# Minibinder variants against a YCII-related protein

The target is a YCII-related domain-containing protein from Pseudomonadota.

Target sequence: MYFILLTFAEQKGRLAEFLDGHKAWLQQGFEDGVFLAAGSMTDGEGGAILAVGESEEDLFARVAQDPFVTGGVVEPEIIGVAPTMMDPRLDFLRGGE

Starting binder: SNGKRPLTPEEFEAVLARGKELAARAKAGDKEAAKEHEELVEGLADDDQNKILFELYDWYLNN

Predicted complex (target, then binder):
């Protein structure tokens, strides 16, 4: 299980230029079954994605294709988590350890 | 901070409305709108830049 943080970076003023490509990239991640949730961080510093189903290496490669990352709108950080306690509604994630 | 004053709530809504218009035009391929959006954001106090970008992003994803 991975949390991807996309923190606003030096070129964040160019967000509108890359919005369409970023949305398409997100949609592909959901279609591939890799992204489970995406949203805006409540402190206003950027976005976050919950990801499963890929190795860390493959996830790094996937994140590198985000137009926000290549355009410098956000800086990515990938945080790996081995779940130890989970709500029963998320039990399907235990099989992806 | 970048030394610029914070927006009032009314100014924030006006800037957000302008940002949405520019983002929609940029999506349609208008390179001048994309540049104008960048200039609009850069003209704001740093905290307002992030707040505007957060609202635009959230709006765009729900569009």
């Amino acid at each position: 299980m991975y949390f991807i943080l996309l923190t606003f970076a030096e070129q964040k003023g160019r967000l509108a230029e890359f919005l369409d490509g970023h949305k398409a990239w997100l949609q592909q991640g959901f279609e591939d079954g890799v992204f489970l949730a995406a949203g805006s961080m409540t402190d206003g510093e950027g976005g976050a994605i919950l990801a499963v189903g890929e190795s860390e290496e493959d996830l790094f490669a996937r994140v590198a294709q985000d137009p926000f990352v290549t355009g410098g709108v956000v800086e990515p950080e990938i945080i790996g988590v081995a779940p130890t306690m989970m709500d029963p509604r998320l039990d399907f994630l235990r099989g992806g350890e | 901070s970048n030394g610029k004053r914070p927006l009032t709530p009314e100014e924030f809504e006006a800037v957000l409305a302008r940002g949405k218009e520019l983002a929609a035009r940029a999506k349609a391929g208008d390179k001048e709108a994309a540049k104008e959006h960048e200039e609009l954001v850069e003209g704001l106090a740093d905290d307002d830049q992030n707040k505007i970008l957060f609202e635009l992003y959230d709006w765009y994803l729900n569009n």

All structures and binding effects here are computational predictions, not experimental measurements.

## Phe54Tyr

Q: The starting binder is the first parent, the design to beat. Its Phe54, in helix 3, rests against target Ser40. Is the Phe54Tyr variant an upgrade or a downgrade?

A: Neither; a predicted sideways move, so the parent stays. Tyrosine keeps the contact and also reaches target Gly44, to no evident benefit.

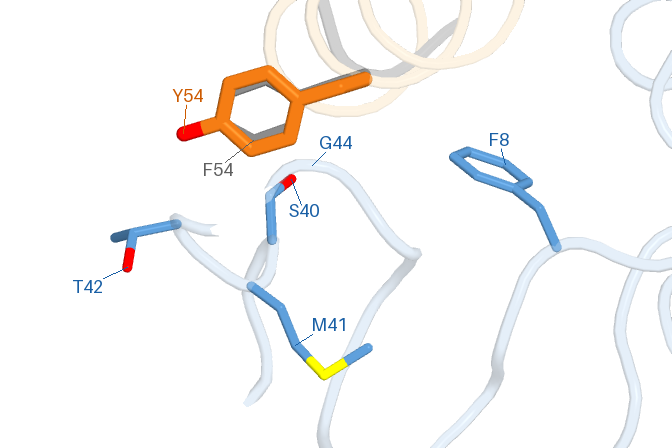
Phe54Tyr, with the old side chain gray, the new one orange, and target residues including Ser40 and Gly44 blue. Only one of the repeated predictions is pictured each time, with dashes for its possible hydrogen bonds; the discussion ignores those that don't recur across predictions.

## Leu53Ile

Q: Binder Leu53, in helix 3, nestles against target Phe8, Lys12 and Leu15. Is Leu53Ile bad news for binding?

A: Yes, predicted binding weakens, and leucine stays. Isoleucine cannot be placed reliably, so its contacts are unknown. Branching closer to the backbone may suit this spot poorly.

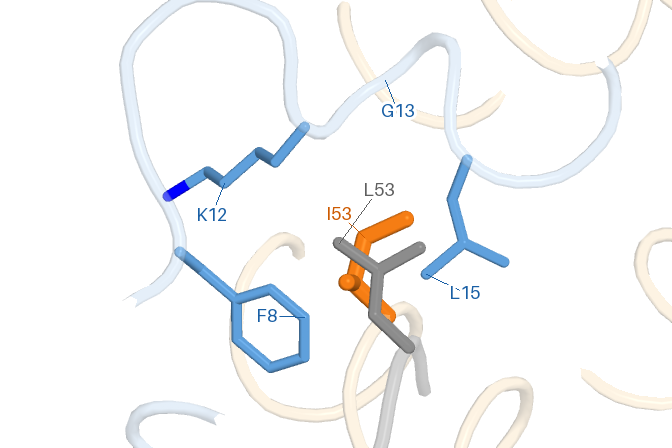
Leu53Ile beside target Phe8, Lys12 and Leu15.

## Glu38Ser

Q: Binder Glu38, in helix 2, lies against target loop residues Gly13 and Arg14. Would Glu38Ser bind any differently from the parent?

A: Essentially no differently, as modelled, so glutamate stays. Serine only grazes both residues, suggesting that glutamate's reach and negative charge contribute little.

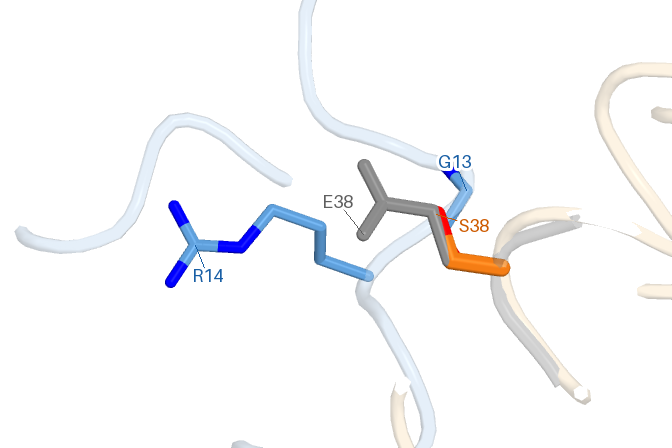
Glu38Ser beside target Gly13 and Arg14.

## Lys27Val

Q: Binder Lys27, in helix 1, leans on target Asp20. Is Lys27Val an upgrade or a downgrade?

A: A large predicted upgrade, and this variant becomes the parent. Valine touches the same aspartate, so that contact alone does not explain the gain. Lysine shows no salt bridge despite its charge, and a compact, less flexible side chain may settle there more easily.

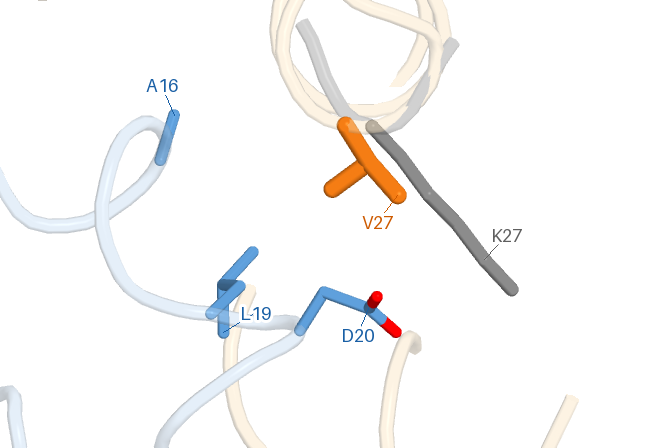
Lys27Val beside target Ala16, Leu19 and Asp20.

## Ala23Glu

Q: Binder Ala23, in helix 1, just brushes target Ala16 and Leu19. Is Ala23Glu bad news for binding?

A: Yes, the prediction worsens, and alanine stays. Glutamate meets target Leu19, but binder Ala26 loses the contact it has with target Ala16 in the parent. A charged group probably sits badly against this nonpolar patch.

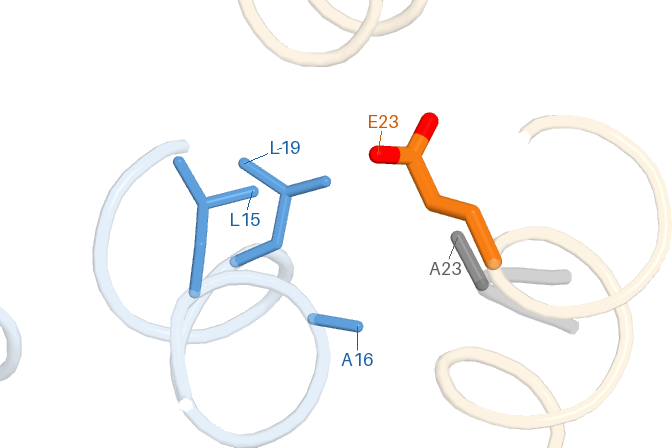
Ala23Glu beside target Leu15, Ala16 and Leu19.

## Leu56Phe

Q: Binder Leu56, in helix 3, has no consistent contact with the target. Would Leu56Phe change binding?

A: Yes, it is predicted to bind more weakly and is dropped. The ring reaches target Leu19, while binder Ala26 parts from target Ala16. The added bulk may disturb the neighboring fit.

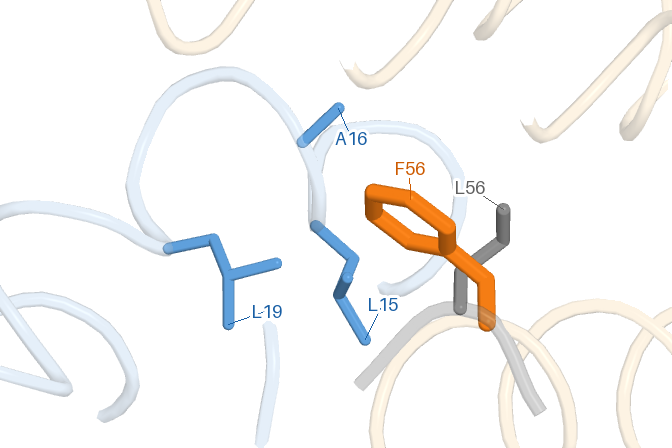
Leu56Phe beside target Leu15, Ala16 and Leu19.

## His37Trp

Q: Binder His37, in helix 2, sits against target Ala16. Is His37Trp an upgrade or a downgrade?

A: A large predicted downgrade, so histidine stays. Tryptophan's position is too uncertain for contacts to explain the loss, though its double ring may simply be too big.

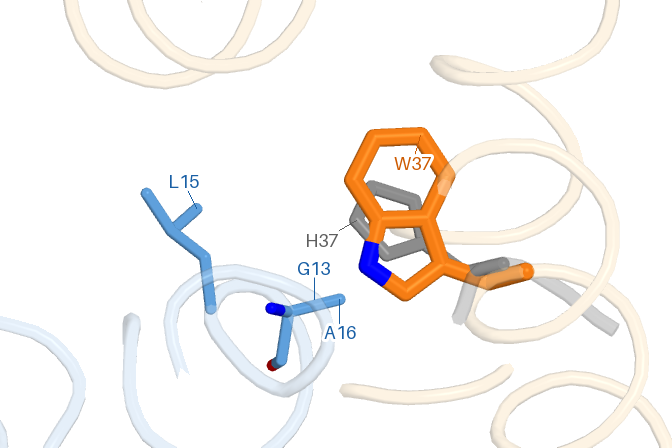
His37Trp beside target Gly13, Leu15 and Ala16.

## Ala26Leu

Q: Binder Ala26, in helix 1, also touches target Ala16. Does Ala26Leu spell bad news?

A: Yes, computed binding is far weaker, and the parent stands. Leucine still meets that alanine, but binder Val27 loses touch with target Asp20. The longer side chain likely wedges the helices apart.

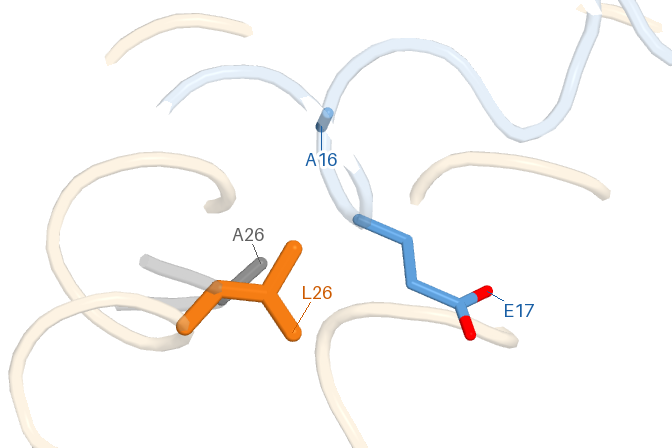
Ala26Leu beside target Ala16 and Glu17.

## Asp58Ser

Q: Binder Asp58, in helix 3, grazes target Ser40. Would the Asp58Ser variant bind any differently?

A: No, the prediction is about the same, and aspartate stays. Serine makes the same faint contact, so neither side chain seems to matter much in this parent.

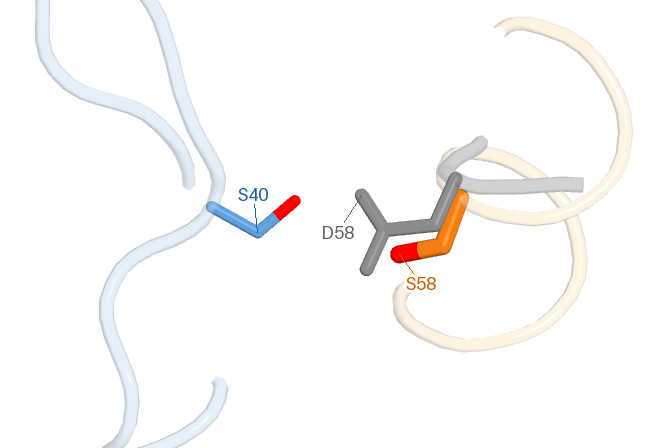
Asp58Ser beside target Ser40.

## Leu61Tyr

Q: Binder Leu61, in helix 3, rests on target Lys23 and Leu26. Is Leu61Tyr an upgrade or a downgrade?

A: Neither, by prediction, so leucine remains. Tyrosine keeps both contacts and adds a hydrogen bond to the backbone of target Lys23. That bond may only repay the cost of taking polar groups out of water.

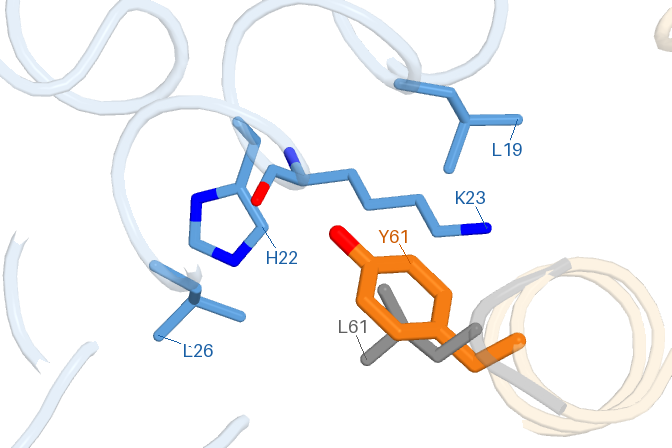
Leu61Tyr with target residues including Lys23 and Leu26.

## Ala26His

Q: The methyl group of binder Ala26 sits against target Ala16. Is Ala26His bad news for binding?

A: Yes, modelled binding weakens, and alanine stays. Histidine keeps that contact and reaches target Glu17, hydrogen bonding to its backbone. However, binder Val27 loses target Asp20, and binder Leu61 loses target Lys23. As with leucine, bulk here appears to cost contacts elsewhere.

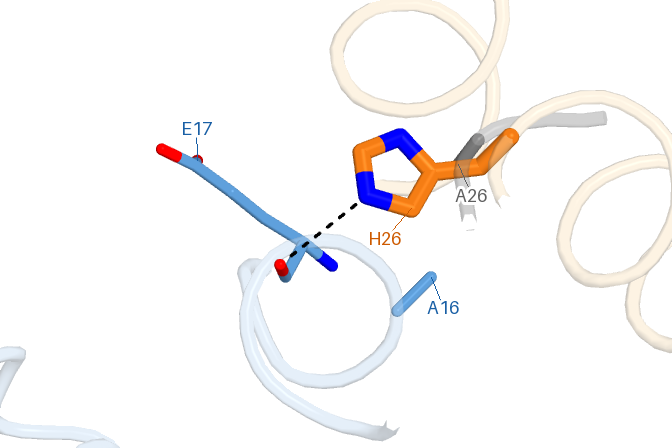
Ala26His beside target Ala16 and Glu17.

## Leu53Phe

Q: Binder Leu53 lies among target Phe8, Lys12 and Leu15. Would Leu53Phe bind differently from the parent?

A: Yes, far more weakly in the prediction, so it is dropped. The ring keeps those partners and adds target Gly13, while binder Tyr60 gains a backbone hydrogen bond to target Lys23. Yet binder Val41 loses its contact with that glycine, suggesting that the ring crowds the site.

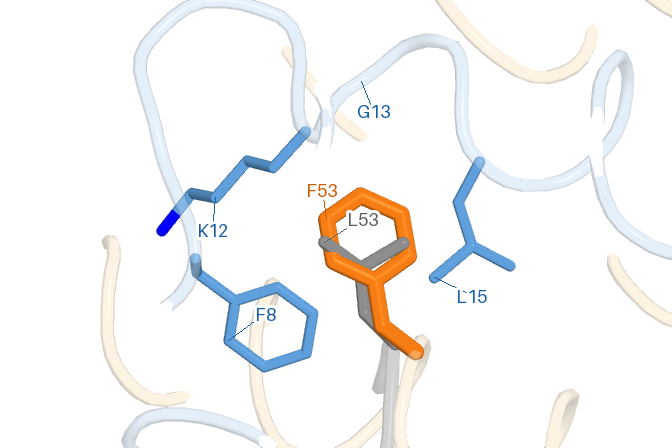
Leu53Phe beside target Phe8, Lys12, Gly13 and Leu15.

## Asn63Gln

Q: Asn63, in the loop ending the binder, makes no lasting target contact. Is Asn63Gln an upgrade or a downgrade?

A: A predicted upgrade, and this variant is the new parent. Glutamine, one carbon longer, just reaches target Lys23. The extra length may help, but so light a touch hardly explains the gain.

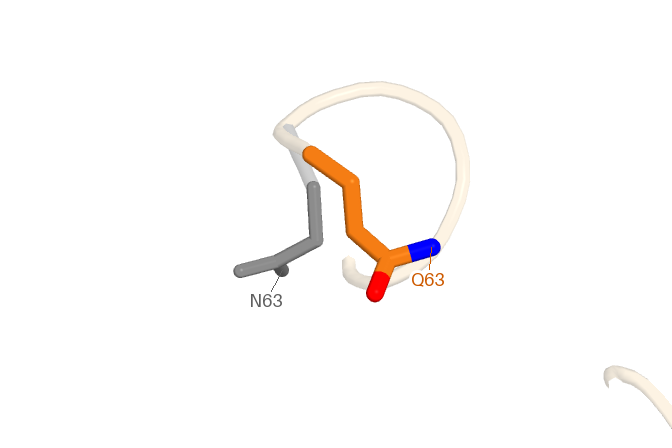
Asn63Gln, with no target residue near enough to draw.

## Val41Ile

Q: Binder Val41, in helix 2, covers target Gly13. Is Val41Ile bad news?

A: Neither good nor bad in predicted binding, so valine stays. Isoleucine meets the same glycine, and its extra carbon apparently finds nothing more to hold.

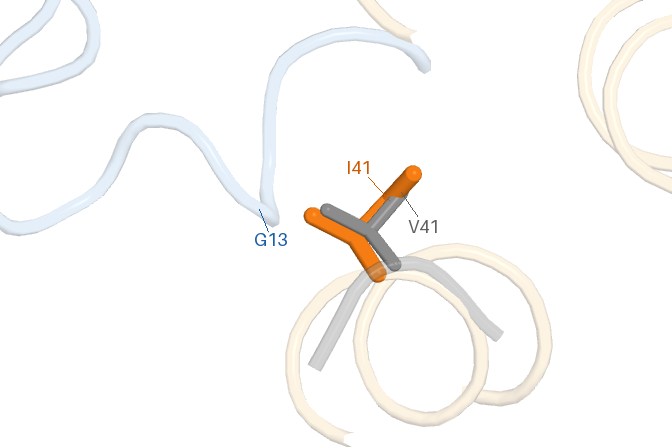
Val41Ile beside target Gly13.

## Tyr57Thr

Q: Binder Tyr57, in helix 3, lies against target His22 and Phe68 and hydrogen bonds to the histidine. Would Tyr57Thr change binding?

A: Yes, this variant is expected to bind more strongly and becomes the parent. Threonine trades those contacts for target Leu19, and binder Gln63 gains a backbone hydrogen bond to target Lys23. Removing the ring may let the binder's end settle closer.

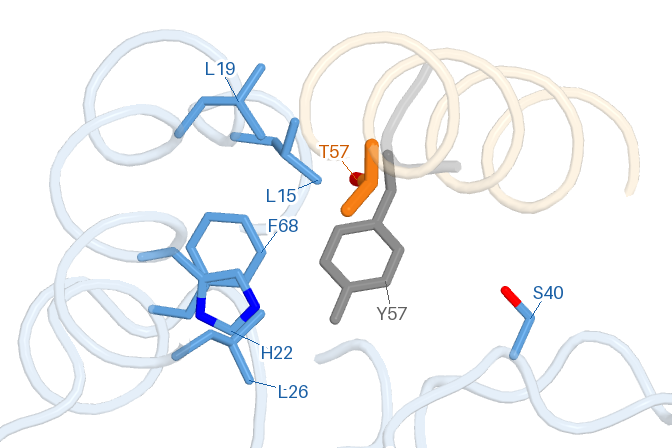
Tyr57Thr with target residues including Leu19, His22 and Phe68.

## Val27Ile

Q: Binder Val27, in helix 1, touches target Asp20. Is Val27Ile an upgrade or a downgrade?

A: Neither; a computed sideways move, and valine remains. Isoleucine keeps that contact and adds target Leu19. Either branched, nonpolar side chain seems to serve.

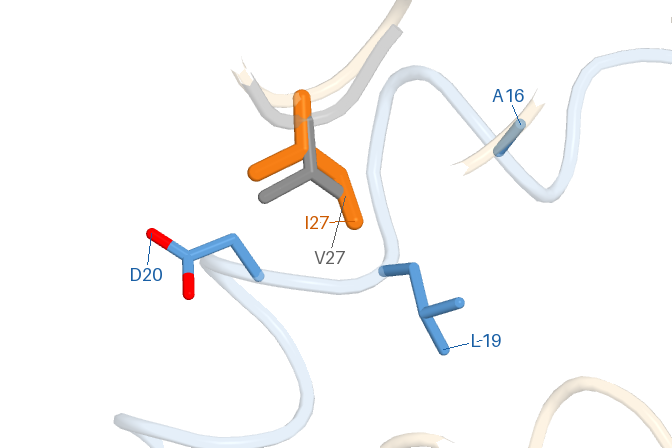
Val27Ile beside target Ala16, Leu19 and Asp20.

## Phe54Thr

Q: Binder Phe54 still rests against Ser40, on a target strand. Is Phe54Thr bad news for binding?

A: No, the prediction is good news, and this variant becomes the parent. Threonine only skims target Phe8, Ser40 and Gly44, but binder Asp58 now hydrogen bonds to that serine. The smaller side chain may allow an approach that phenylalanine and tyrosine obstruct.

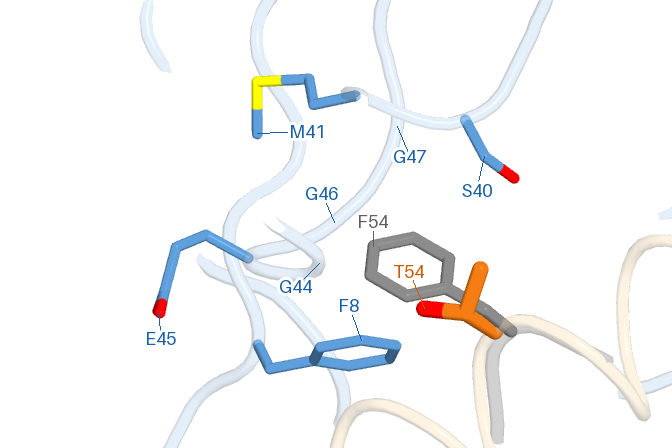
Phe54Thr with target residues including Phe8, Ser40 and Gly44.

## Leu53Arg

Q: Binder Leu53 remains tucked against target Phe8, Lys12 and Leu15. Would Leu53Arg bind any differently?

A: Yes, predicted binding is far weaker, so leucine stays. Arginine keeps those partners and hydrogen bonds to the backbone of target Lys12, but brings its positive charge close to that lysine's. Binder Glu38, Val41 and Gln49 lose target Arg14, Gly13 and Lys12, respectively. Repulsion and bulk probably both unsettle the fit along this loop.

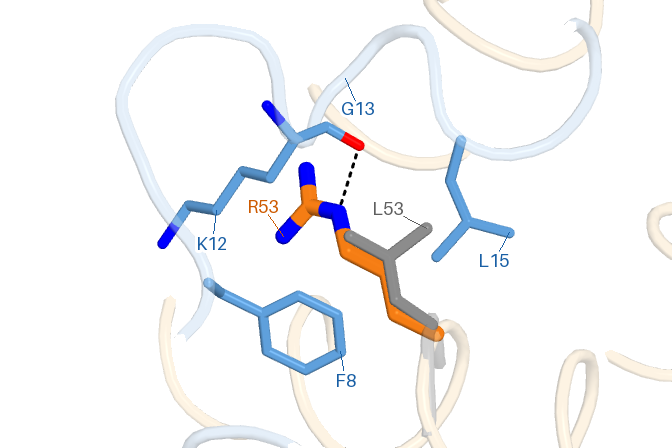
Leu53Arg beside target Phe8, Lys12, Gly13 and Leu15.

## Ala23Val

Q: Binder Ala23, in helix 1, lightly touches target Ala16 and Leu19. Is Ala23Val an upgrade or a downgrade?

A: Neither, as modelled, and the parent stands. Valine meets both residues more fully, and binder His37 gains a hydrogen bond to the backbone of target Gly13. A modest nonpolar group seems tolerated where glutamate is not, though the added contacts bring no clear benefit.

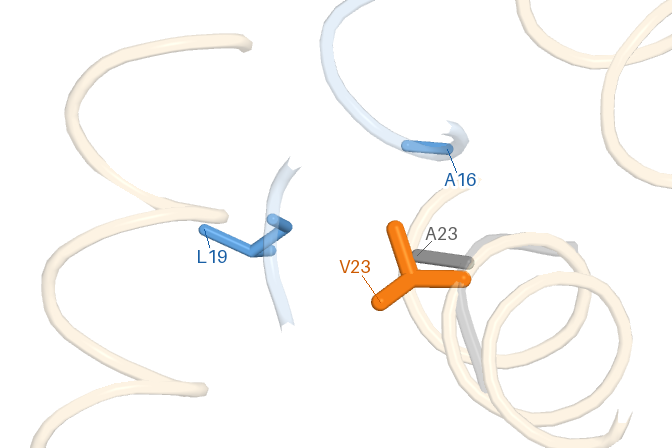
Ala23Val beside target Ala16 and Leu19.

## Lys27Val/Phe54Thr/Tyr57Thr/Asn63Gln

The best design overall carries these four replacements. It is predicted to bind far better than the starting binder, and its interface is modelled with confidence.

Final binder: SNGKRPLTPEEFEAVLARGKELAARAVAGDKEAAKEHEELVEGLADDDQNKILTELTDWYLNQ

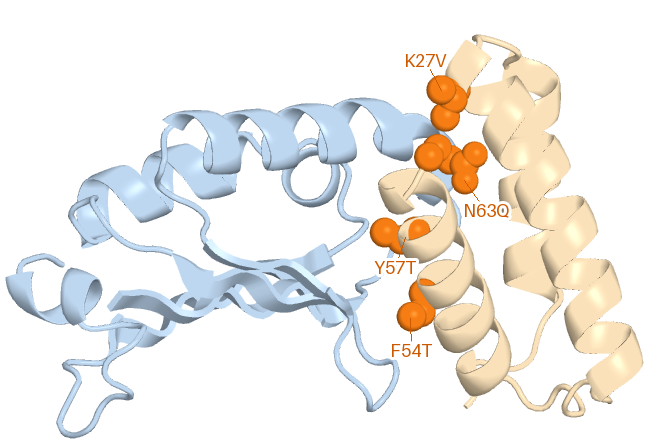
The final complex, with the target pale blue, the binder pale orange and the replaced side chains as orange spheres.

## What this target wants from a binder

Around target Phe8, Lys12 and Leu15, the predictions favor leucine at binder position 53 over a differently branched, aromatic or positive side chain. Nearby, binder Gln49 and Asn50 hold target Lys12, while Glu38 and Val41 on the binder cover the same loop and tolerate serine and isoleucine, respectively.

Along the target helix bearing Ala16, Leu19 and Asp20, they favor a close fit: alanine at binder position 26, valine or isoleucine at 27, and alanine or valine at 23. They disfavor bulk at 26, glutamate at 23, tryptophan in place of His37, and phenylalanine at 56. Binder Tyr60, never varied, spans target Leu19, Asp20 and Lys23, and either leucine or tyrosine at binder position 61 covers target Lys23 and Leu26.

At binder positions 54 and 57, the predictions prefer threonine to the aromatic rings, and at 63 glutamine to asparagine. Each threonine comes with a new hydrogen bond elsewhere, to target Ser40 or Lys23. Overall, they favor side chains that leave room for their neighbors to reach the target, and disfavor those that gain a local contact at the expense of the surrounding fit.